# An antibody Fv against thiamine biosynthesis protein S

The target is thiamine biosynthesis protein S from Rhodymeniophycidae: MKYNIVFVNGQAFNCYQSMCLKDLLIYLNFDTNLVAVEYNKEIINSSFFDAVILKSQDCIEVITIAGGG

The starting Fv, numbered sequentially along each chain: VH: QVQLVQSGAEVKKPGASVKVSCKASGYTLDDDTISWVRQAPGQGIEWMGWIDPDEDFTNYAQKVQGRVTMTTDRSTSTAYMDLRSLRSDDTAVYYCARGKYEVYPFPRAFYGMDVWGQGTTVTVSS VL: DVVMTQSPLSLPVTLGQPASISCRSSQSLQFQNSPSSLNWFQQRPGQSPRRLIYKASNRASGVPDRFSGSGSGTDFTLKISRVEAEDVGFYYCMQDFKLPYTFGGGTKVEIK

A model of the two together, with the target as the first chain:
Amino acid sequence: MKYNIVFVNGQAFNCYQSMCLKDLLIYLNFDTNLVAVEYNKEIINSSFFDAVILKSQDCIEVITIAGGG
Amino acid sequence: QVQLVQSGAEVKKPGASVKVSCKASGYTLDDDTISWVRQAPGQGIEWMGWIDPDEDFTNYAQKVQGRVTMTTDRSTSTAYMDLRSLRSDDTAVYYCARGKYEVYPFPRAFYGMDVWGQGTTVTVSS
Amino acid sequence: DVVMTQSPLSLPVTLGQPASISCRSSQSLQFQNSPSSLNWFQQRPGQSPRRLIYKASNRASGVPDRFSGSGSGTDFTLKISRVEAEDVGFYYCMQDFKLPYTFGGGTKVEIK
Repeated sequence: MKYNIVFVNGQAFNCYQSMCLKDLLIYLNFDTNLVAVEYNKEIINSSFFDAVILKSQDCIEVITIAGGG
Repeated sequence: QVQLVQSGAEVKKPGASVKVSCKASGYTLDDDTISWVRQAPGQGIEWMGWIDPDEDFTNYAQKVQGRVTMTTDRSTSTAYMDLRSLRSDDTAVYYCARGKYEVYPFPRAFYGMDVWGQGTTVTVSS
Repeated sequence: DVVMTQSPLSLPVTLGQPASISCRSSQSLQFQNSPSSLNWFQQRPGQSPRRLIYKASNRASGVPDRFSGSGSGTDFTLKISRVEAEDVGFYYCMQDFKLPYTFGGGTKVEIK
């Protein structure tokens, strides 16, 4: 069975094929309205989270936005 | 019973290469990662990298980046670690270890090195 | 890299007495609300390491219940409730939270 291995804040995860970034964030218990995401060194607007399809070796940095309070 | 059996001890000169094998028995080398670590005499343990046989994907520690190649042969359930341009400070016991992912829902987090090989002593001296 | 600091480096113990080994990480090993990604290994003289504890407090299969792990975030402890002669050797903590995976410097347990 084929899986994609991605890194979220440095930690390795096996992901189901064709998993999108939005689903990854939800399954890892992030609030998608309260995060800033860097996908492979590029900031991704939350409106595109469901359009980004994960691939093996993807590096995702997730930062919780604390200033919104 | 699950085992990782490594190839025998090696004595090498500086500048040479060494290739250590790690054969899995009692399970199929399939979904698990194989990590390679080393332990120099009287020293702690250093992680060198890992390979995912399913994706044929590798990640190497920076200290050995450019000198190491990790591969698998799924038909023989064997993992290999090839370390090139050997130096005297590469003298160590080299271990392979199985890494597992959680079984429950995706995404699955990696956890632990649950099975270790017996170790392969590599001595680099002139 | 995540730095793992163990103390003590050497731990002489009396048979039947408790032993405690500390491990501290340079950053949190906890992803969201999950258990911390901290492992303990035992390496008996002349043997390869064997896993004692994973995810900070879970005892691996076949490990005696005198071994226990505790802690979260950055501070972790391995305890042996009553040391036996077979417990002599080196003990290492290891984080599998972030690549590259890193080990503590080790603690030598010996019978005094």

All structures and outcomes here reflect a model's prediction of the interface, not a laboratory measurement.

## The heavy and light chain loops

The first mutant is H:D54E + L:F31Y + L:K98F (H: marks the heavy chain, L: the light chain, and target residues have no prefix). H:D54 grazes the target's N-terminus, L:F31 rests against V8, Q11, F13, L28 and F30, and L:K98 lies on G10.

Following these edits, the complex is predicted to be less stable, and the starting design stays. No reliable pose emerges. A hydroxyl may suit the largely hydrophobic surroundings of L:F31 poorly, but the edits cannot be separated.

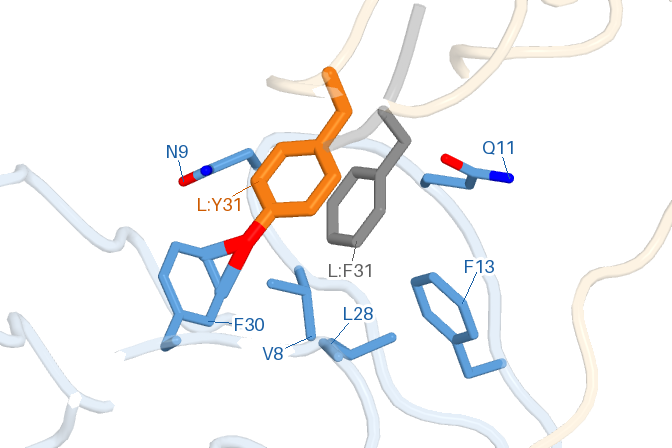
L:F31Y near V8, Q11, F13, L28 and F30, with the old side chain gray, the new one orange and target residues blue. Throughout, dashed lines are the polar contacts of just the one model drawn; the text goes by what most predictions agree on, which may be fewer bonds.

Next comes H:F106L + H:P107G + H:R108P, in CDR-H3. H:F106 touches Y3 and Y16, and H:P107 touches F13, C15, L24, Y27 and L28. H:R108 contacts Y3 and pairs its backbone with that of N14.

Predicted affinity improves over the start, making this the best design so far. The pose shifts: H:L106 meets Y16, M19 and Y27, H:G107 takes over the backbone hydrogen bond to N14, and H:P108 covers F13. The backbone of H:E102 also bonds to N14. A flexible glycine beside a rigid proline probably helps the loop fit along the target's strand.

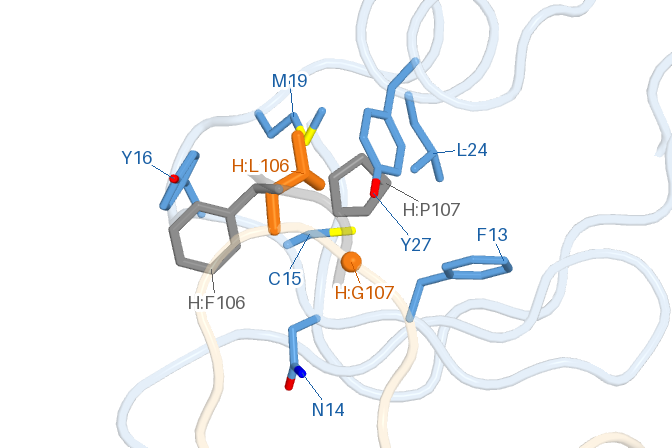
H:P107G and H:F106L beside F13, N14, Y16, M19 and Y27.

## The N14 strand and its surroundings

In H:D52I + H:G107P, the aspartate being replaced hydrogen-bonds to Q57, and the glycine pairs with N14.

With these edits in place, the target is predicted to be engaged far worse than by the best design so far, which stands. The pose is uncertain. Proline has no amide hydrogen to donate and restricts the backbone, so it may not suit the remodelled loop.

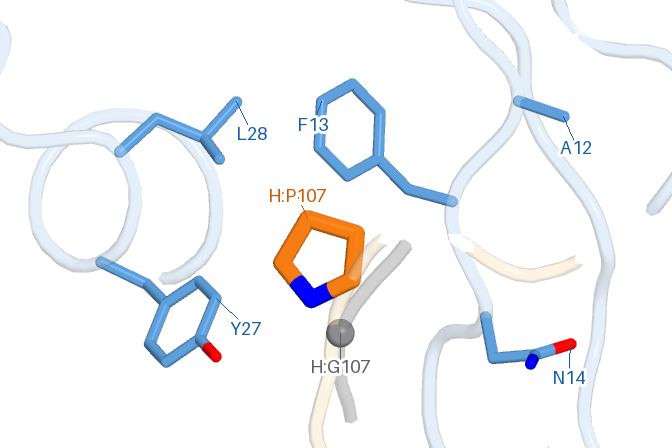
H:G107P near F13, N14 and Y27.

The mutant H:Y104L + L:Q32L + L:F97V alters two peripheral residues, H:Y104 near Y3 and N14 and L:Q32 near Y27 and N29, along with a ring that rests on Q11.

For predicted binding, the combination is very harmful and is dropped. No dependable structure explains why, though valine may be too short to reach Q11.

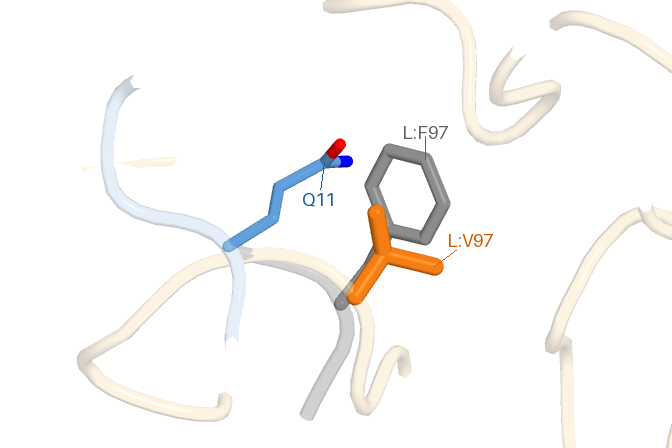
L:F97V beside Q11.

H:E102G + H:G107S + L:K98Y changes both residues whose backbones bond to N14, plus the lysine on G10.

As I read the prediction, this is a large loss for binding, and nothing is kept. The model cannot place the binder with confidence. Backbone bonds depend on loop shape, which adding or removing a glycine could disturb.

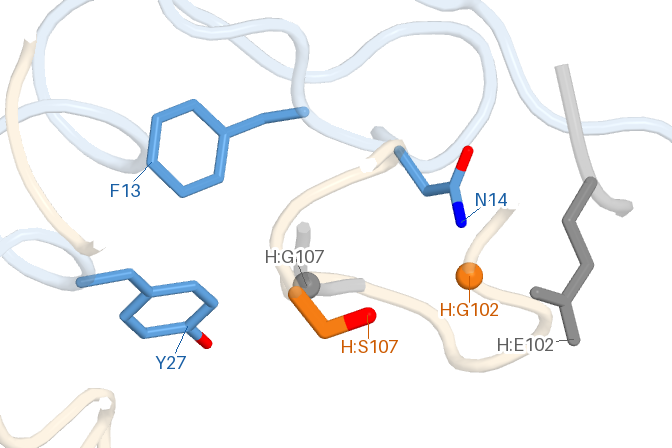
H:G107S and H:E102G around F13, N14 and Y27.

## The Y27 helix and the G10 turn

In L:F31V + L:K98Y, the old phenylalanine spans F13, Y27 and L28, while the lysine touches G10.

If these edits were made, the model suggests, binding would probably be compromised, so they are set aside. In a shifted pose, L:V31 keeps Y27 and L28 but misses F13, and L:Y98 only brushes Q11. H:Y101 also leaves F7 and A12. New contacts elsewhere apparently do not compensate, and a ring may be needed to bridge strand and helix.

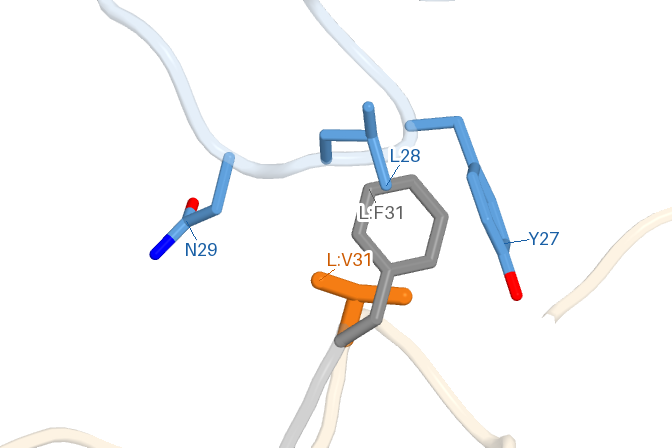
L:F31V near Y27, L28 and N29, with the old binder laid onto the new pose.

H:Y104I + H:L106S + L:K98L replaces the tyrosine skimming Y3 and N14, the leucine against Y16, M19 and Y27, and the lysine on G10.

Following these edits, the modelled complex is much less stable, and they are discarded. There is no trustworthy pose, but small, polar serine seems a poor match for the leucine's hydrophobic patch.

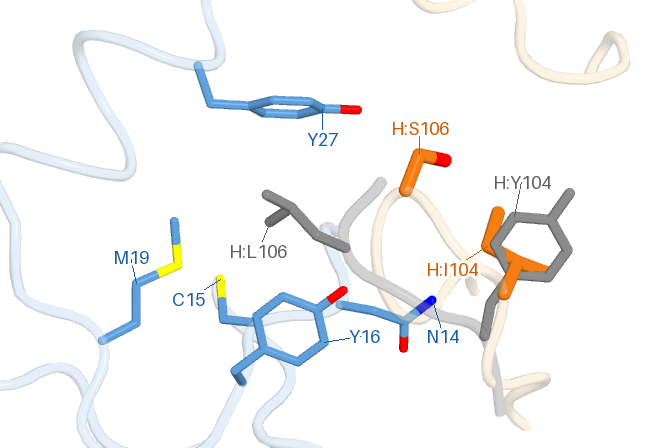
H:L106S and H:Y104I near N14, Y16, M19 and Y27, with the mutant laid onto the earlier design's pose.

H:L106I + H:G107F + L:Q32Y changes that same leucine, the glycine paired with N14, and the glutamine at the edge of Y27 and N29.

Predicted affinity falls sharply against the best design so far, which is retained. The binding geometry is unresolved. A bulky ring at H:107 could obstruct the close approach that backbone pairing requires.

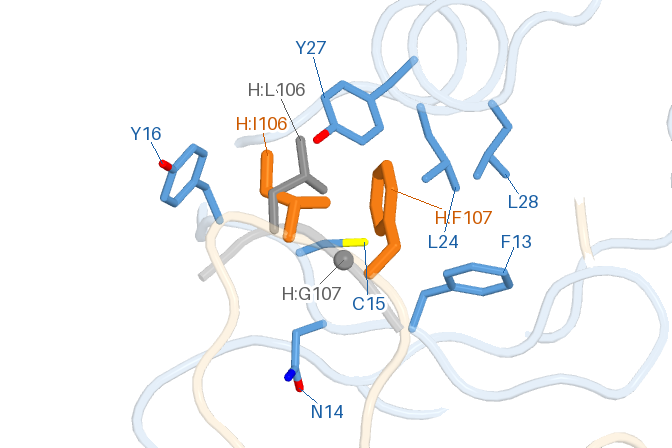
H:L106I and H:G107F near F13, N14, Y16 and Y27.

The mutant H:E102T + L:K98T puts threonine in place of the glutamate whose backbone bonds to N14 and the lysine lying on G10.

With both in place, the target is expected to be engaged far worse, and neither is kept. No convincing pose results. Short, branched threonine might distort CDR-H3 or fail to reach G10.

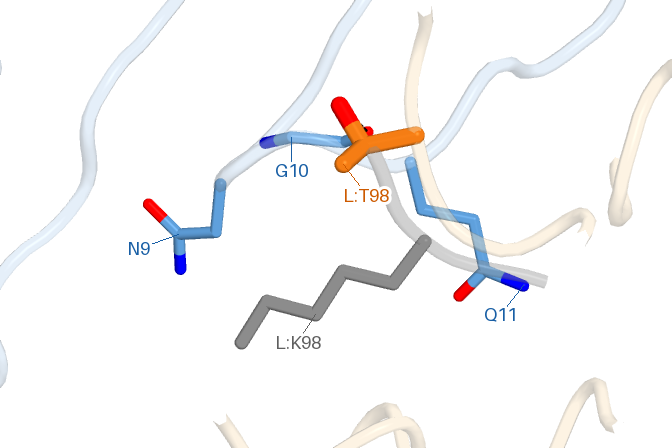
L:K98T beside N9, G10 and Q11.

## The strand from Q11 to N14

In H:A109S + L:F97G, the original alanine nestles against A12 and F13 and pairs its backbone with A12. The phenylalanine covers Q11.

For computed binding, the pair is very harmful and goes no further. The pose is unreliable, but plausibly serine brings a hydroxyl into a snug nonpolar site while glycine leaves Q11 uncovered.

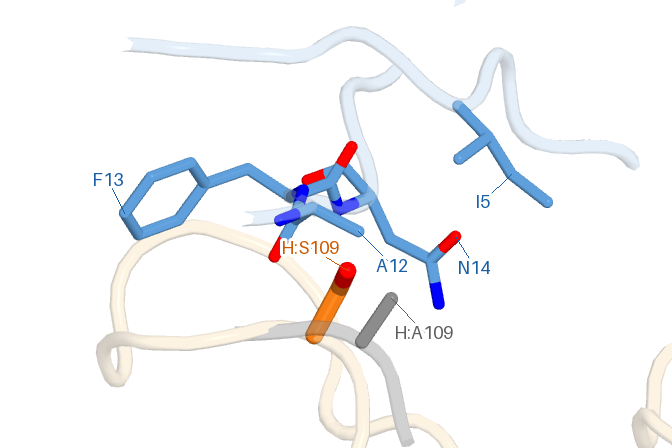
H:A109S near I5, A12, F13 and N14.

H:D52N + H:Y101E + H:G107L alters the hydrogen-bond partner of Q57, the tyrosine lying across I5, F7 and A12, and the glycine at N14.

I read this prediction as a large loss for binding, so the best design so far holds. No pose is well supported. A charge on that hydrophobic face and a side chain at H:107 could each be costly.

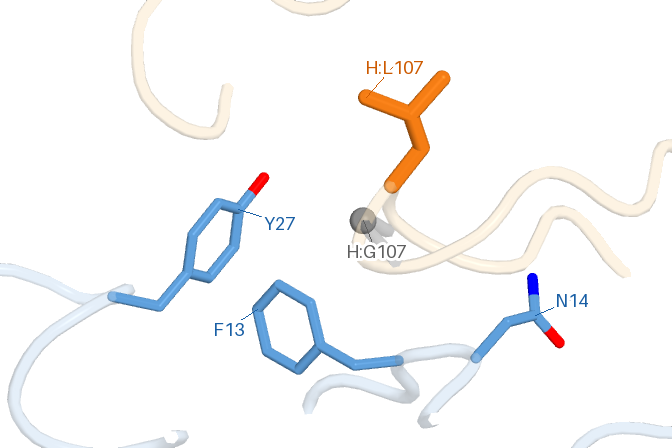
H:G107L near F13, N14 and Y27.

H:A109F + L:F31Y + L:K98T changes the alanine against A12 and F13, the ring spanning F13, Y27 and L28, and the lysine on G10.

If these edits were made, predicted binding would probably be severely compromised, and they are not adopted. The binder has no settled placement. Phenylalanine may be too large where the two backbones meet.

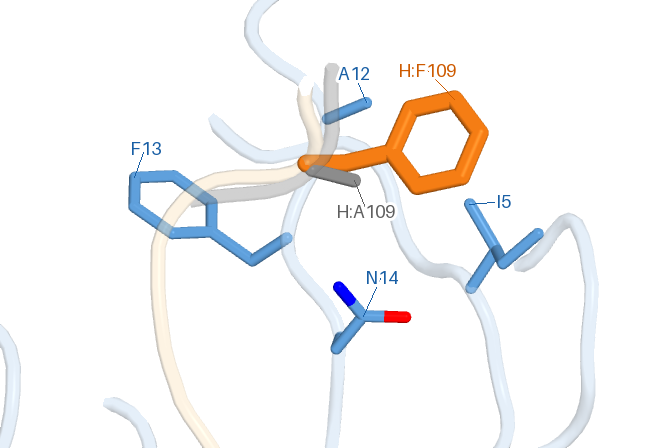
H:A109F near I5, A12, F13 and N14.

In H:E102I + H:Y104L + L:K98R, the old residues respectively bond to N14 through the backbone, skim Y3 and N14, and touch G10.

Following these edits, the complex is computed to be far less stable, and they are left behind. No credible pose shows the cause. Arginine preserves the charge at L:98, but the accompanying edits obscure whether that matters.

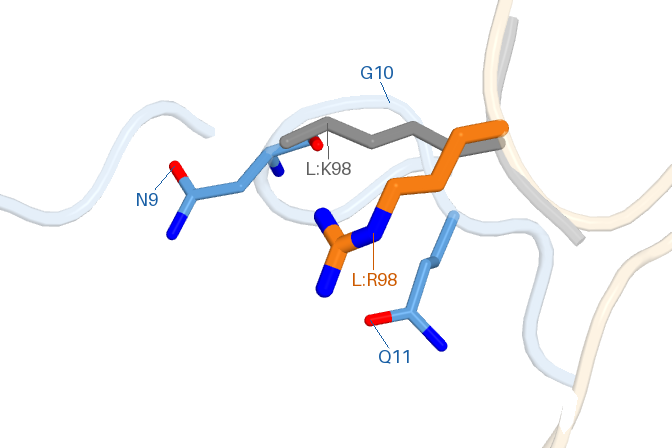
L:K98R near N9, G10 and Q11, with the mutant laid onto the earlier design's pose.

## Around Y27 and Q11

H:L106P + L:F97H replaces the leucine on Y16, M19 and Y27 and the phenylalanine on Q11.

Predicted affinity diminishes versus the best design so far, so both edits are dropped. H:P106 keeps the leucine's partners and adds a backbone hydrogen bond to Y27, but L:H97 only grazes G10 and Q11. H:Y101 trades F7 and A12 for N14, and L:F31 loses Y27. The lost aromatic packing may outweigh the new bond.

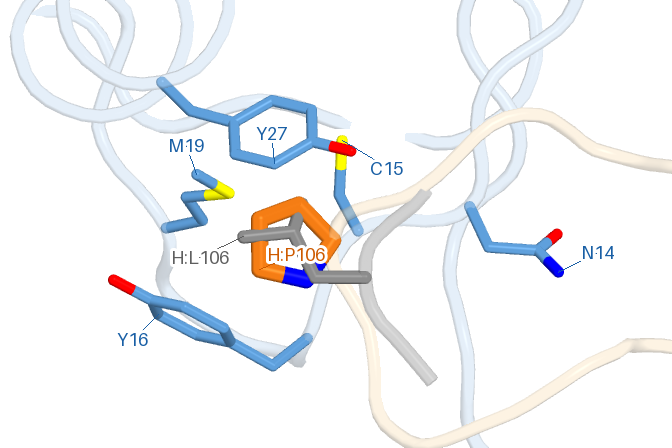
H:L106P beside Y16, M19 and Y27.

The mutant L:Q32R + L:F97Y changes the glutamine that hardly reaches Y27 and N29 and, again, the ring on Q11.

With these edits in place, the target is predicted to be engaged better, and this becomes the best design so far. L:R32 hydrogen-bonds to the backbone of Y27. L:Y97 still lies on Q11 and now hydrogen-bonds to it too. Arginine's reach and tyrosine's hydroxyl probably add polar contacts without sacrificing packing, though their shares are unknown.

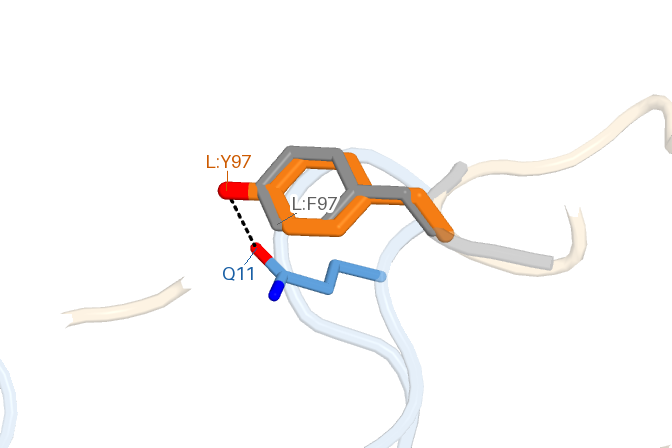
L:F97Y beside Q11.

## The N-terminal strand

In H:Y101S + H:Y104F, the first tyrosine covers I5, F7 and A12, while the second lightly touches Y3 and N14.

For predicted binding, the pair is very harmful and is not carried forward. H:S101 merely brushes I5 and N14, and H:F104 remains peripheral. H:L106 also loses Y16. Despite some new contacts elsewhere, removing the ring from a hydrophobic face is the likeliest cause.

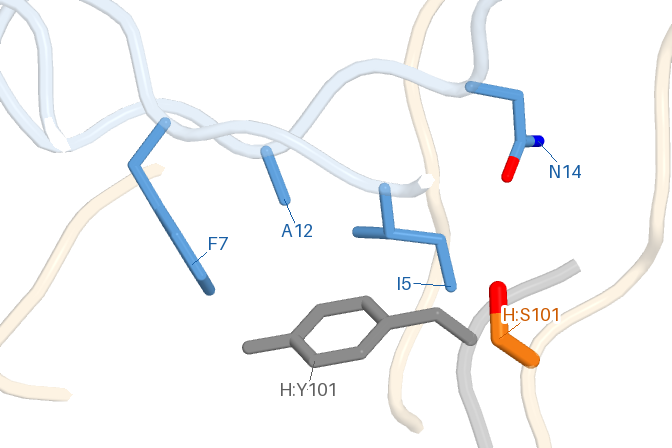
H:Y101S near I5, F7, A12 and N14.

H:D52L + H:V103K + H:Y104A replaces the aspartate bonded to Q57, the valine on Y3, and the tyrosine skimming Y3 and N14.

To my eye, the prediction shows a gain for binding, and all three edits are kept. H:L52 and H:F57 settle on F7 as H:Y101 leaves it, and H:E55 takes over the hydrogen bond to Q57. H:K103 lies along M1 and Y3 and bonds to the backbone of M1, while H:A104 stays marginal. Nonpolar cover for F7 and lysine's longer reach probably both help.

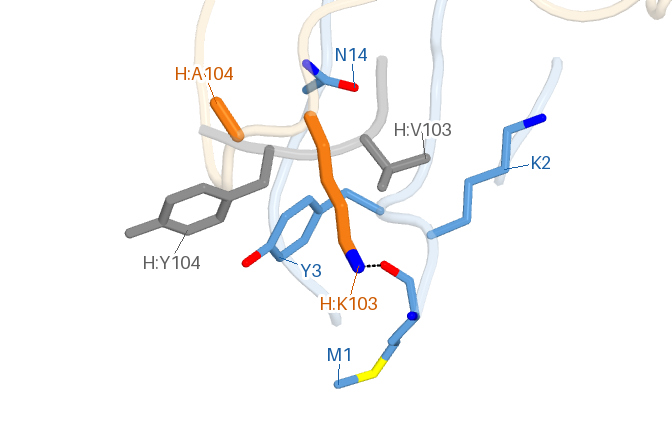
H:V103K and H:Y104A near M1, Y3 and N14.

## The whole interface

That mutant is the best overall, predicted with a confident interface to bind far better than the start. It carries H:D52L + H:V103K + H:Y104A + H:F106L + H:P107G + H:R108P + L:Q32R + L:F97Y.

Its sequence is: VH: QVQLVQSGAEVKKPGASVKVSCKASGYTLDDDTISWVRQAPGQGIEWMGWILPDEDFTNYAQKVQGRVTMTTDRSTSTAYMDLRSLRSDDTAVYYCARGKYEKAPLGPAFYGMDVWGQGTTVTVSS VL: DVVMTQSPLSLPVTLGQPASISCRSSQSLQFRNSPSSLNWFQQRPGQSPRRLIYKASNRASGVPDRFSGSGSGTDFTLKISRVEAEDVGFYYCMQDYKLPYTFGGGTKVEIK

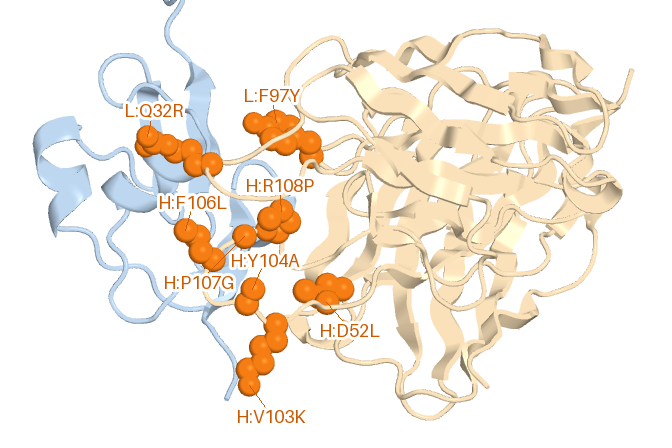
The final complex, with the target pale blue, the binder pale orange and side chains that differ from the start as orange spheres.

The predictions favor a CDR-H3 whose backbone hydrogen-bonds along the target, with H:A109 at A12, H:G107 and H:E102 at N14, and H:P105 at Y16. Glycine at H:107 and alanine at H:109 seem to allow this close fit.

Around that core, they favor nonpolar or aromatic side chains: H:W50, H:L52 and H:F57 on F7, H:Y101 on I5, H:L106 on Y16, M19 and Y27, H:P108 on F13, and L:F31 across F13, Y27 and L28. Long or hydrogen-bonding side chains suit the rim, as with H:K103 at M1 and H:E55 at Q57. In the final model, L:R32 rests on Y27 and L:Y97 bonds to N29, so their exact contacts are less certain.

The predictions disfavor larger residues at H:107 or H:109, small or charged ones at H:101, serine at H:106, and giving up the six-membered rings at L:31 and L:97. Every mutant that replaces L:K98 or H:E102 also fares worse. Since no edit was tried alone, these preferences remain inferences from combinations.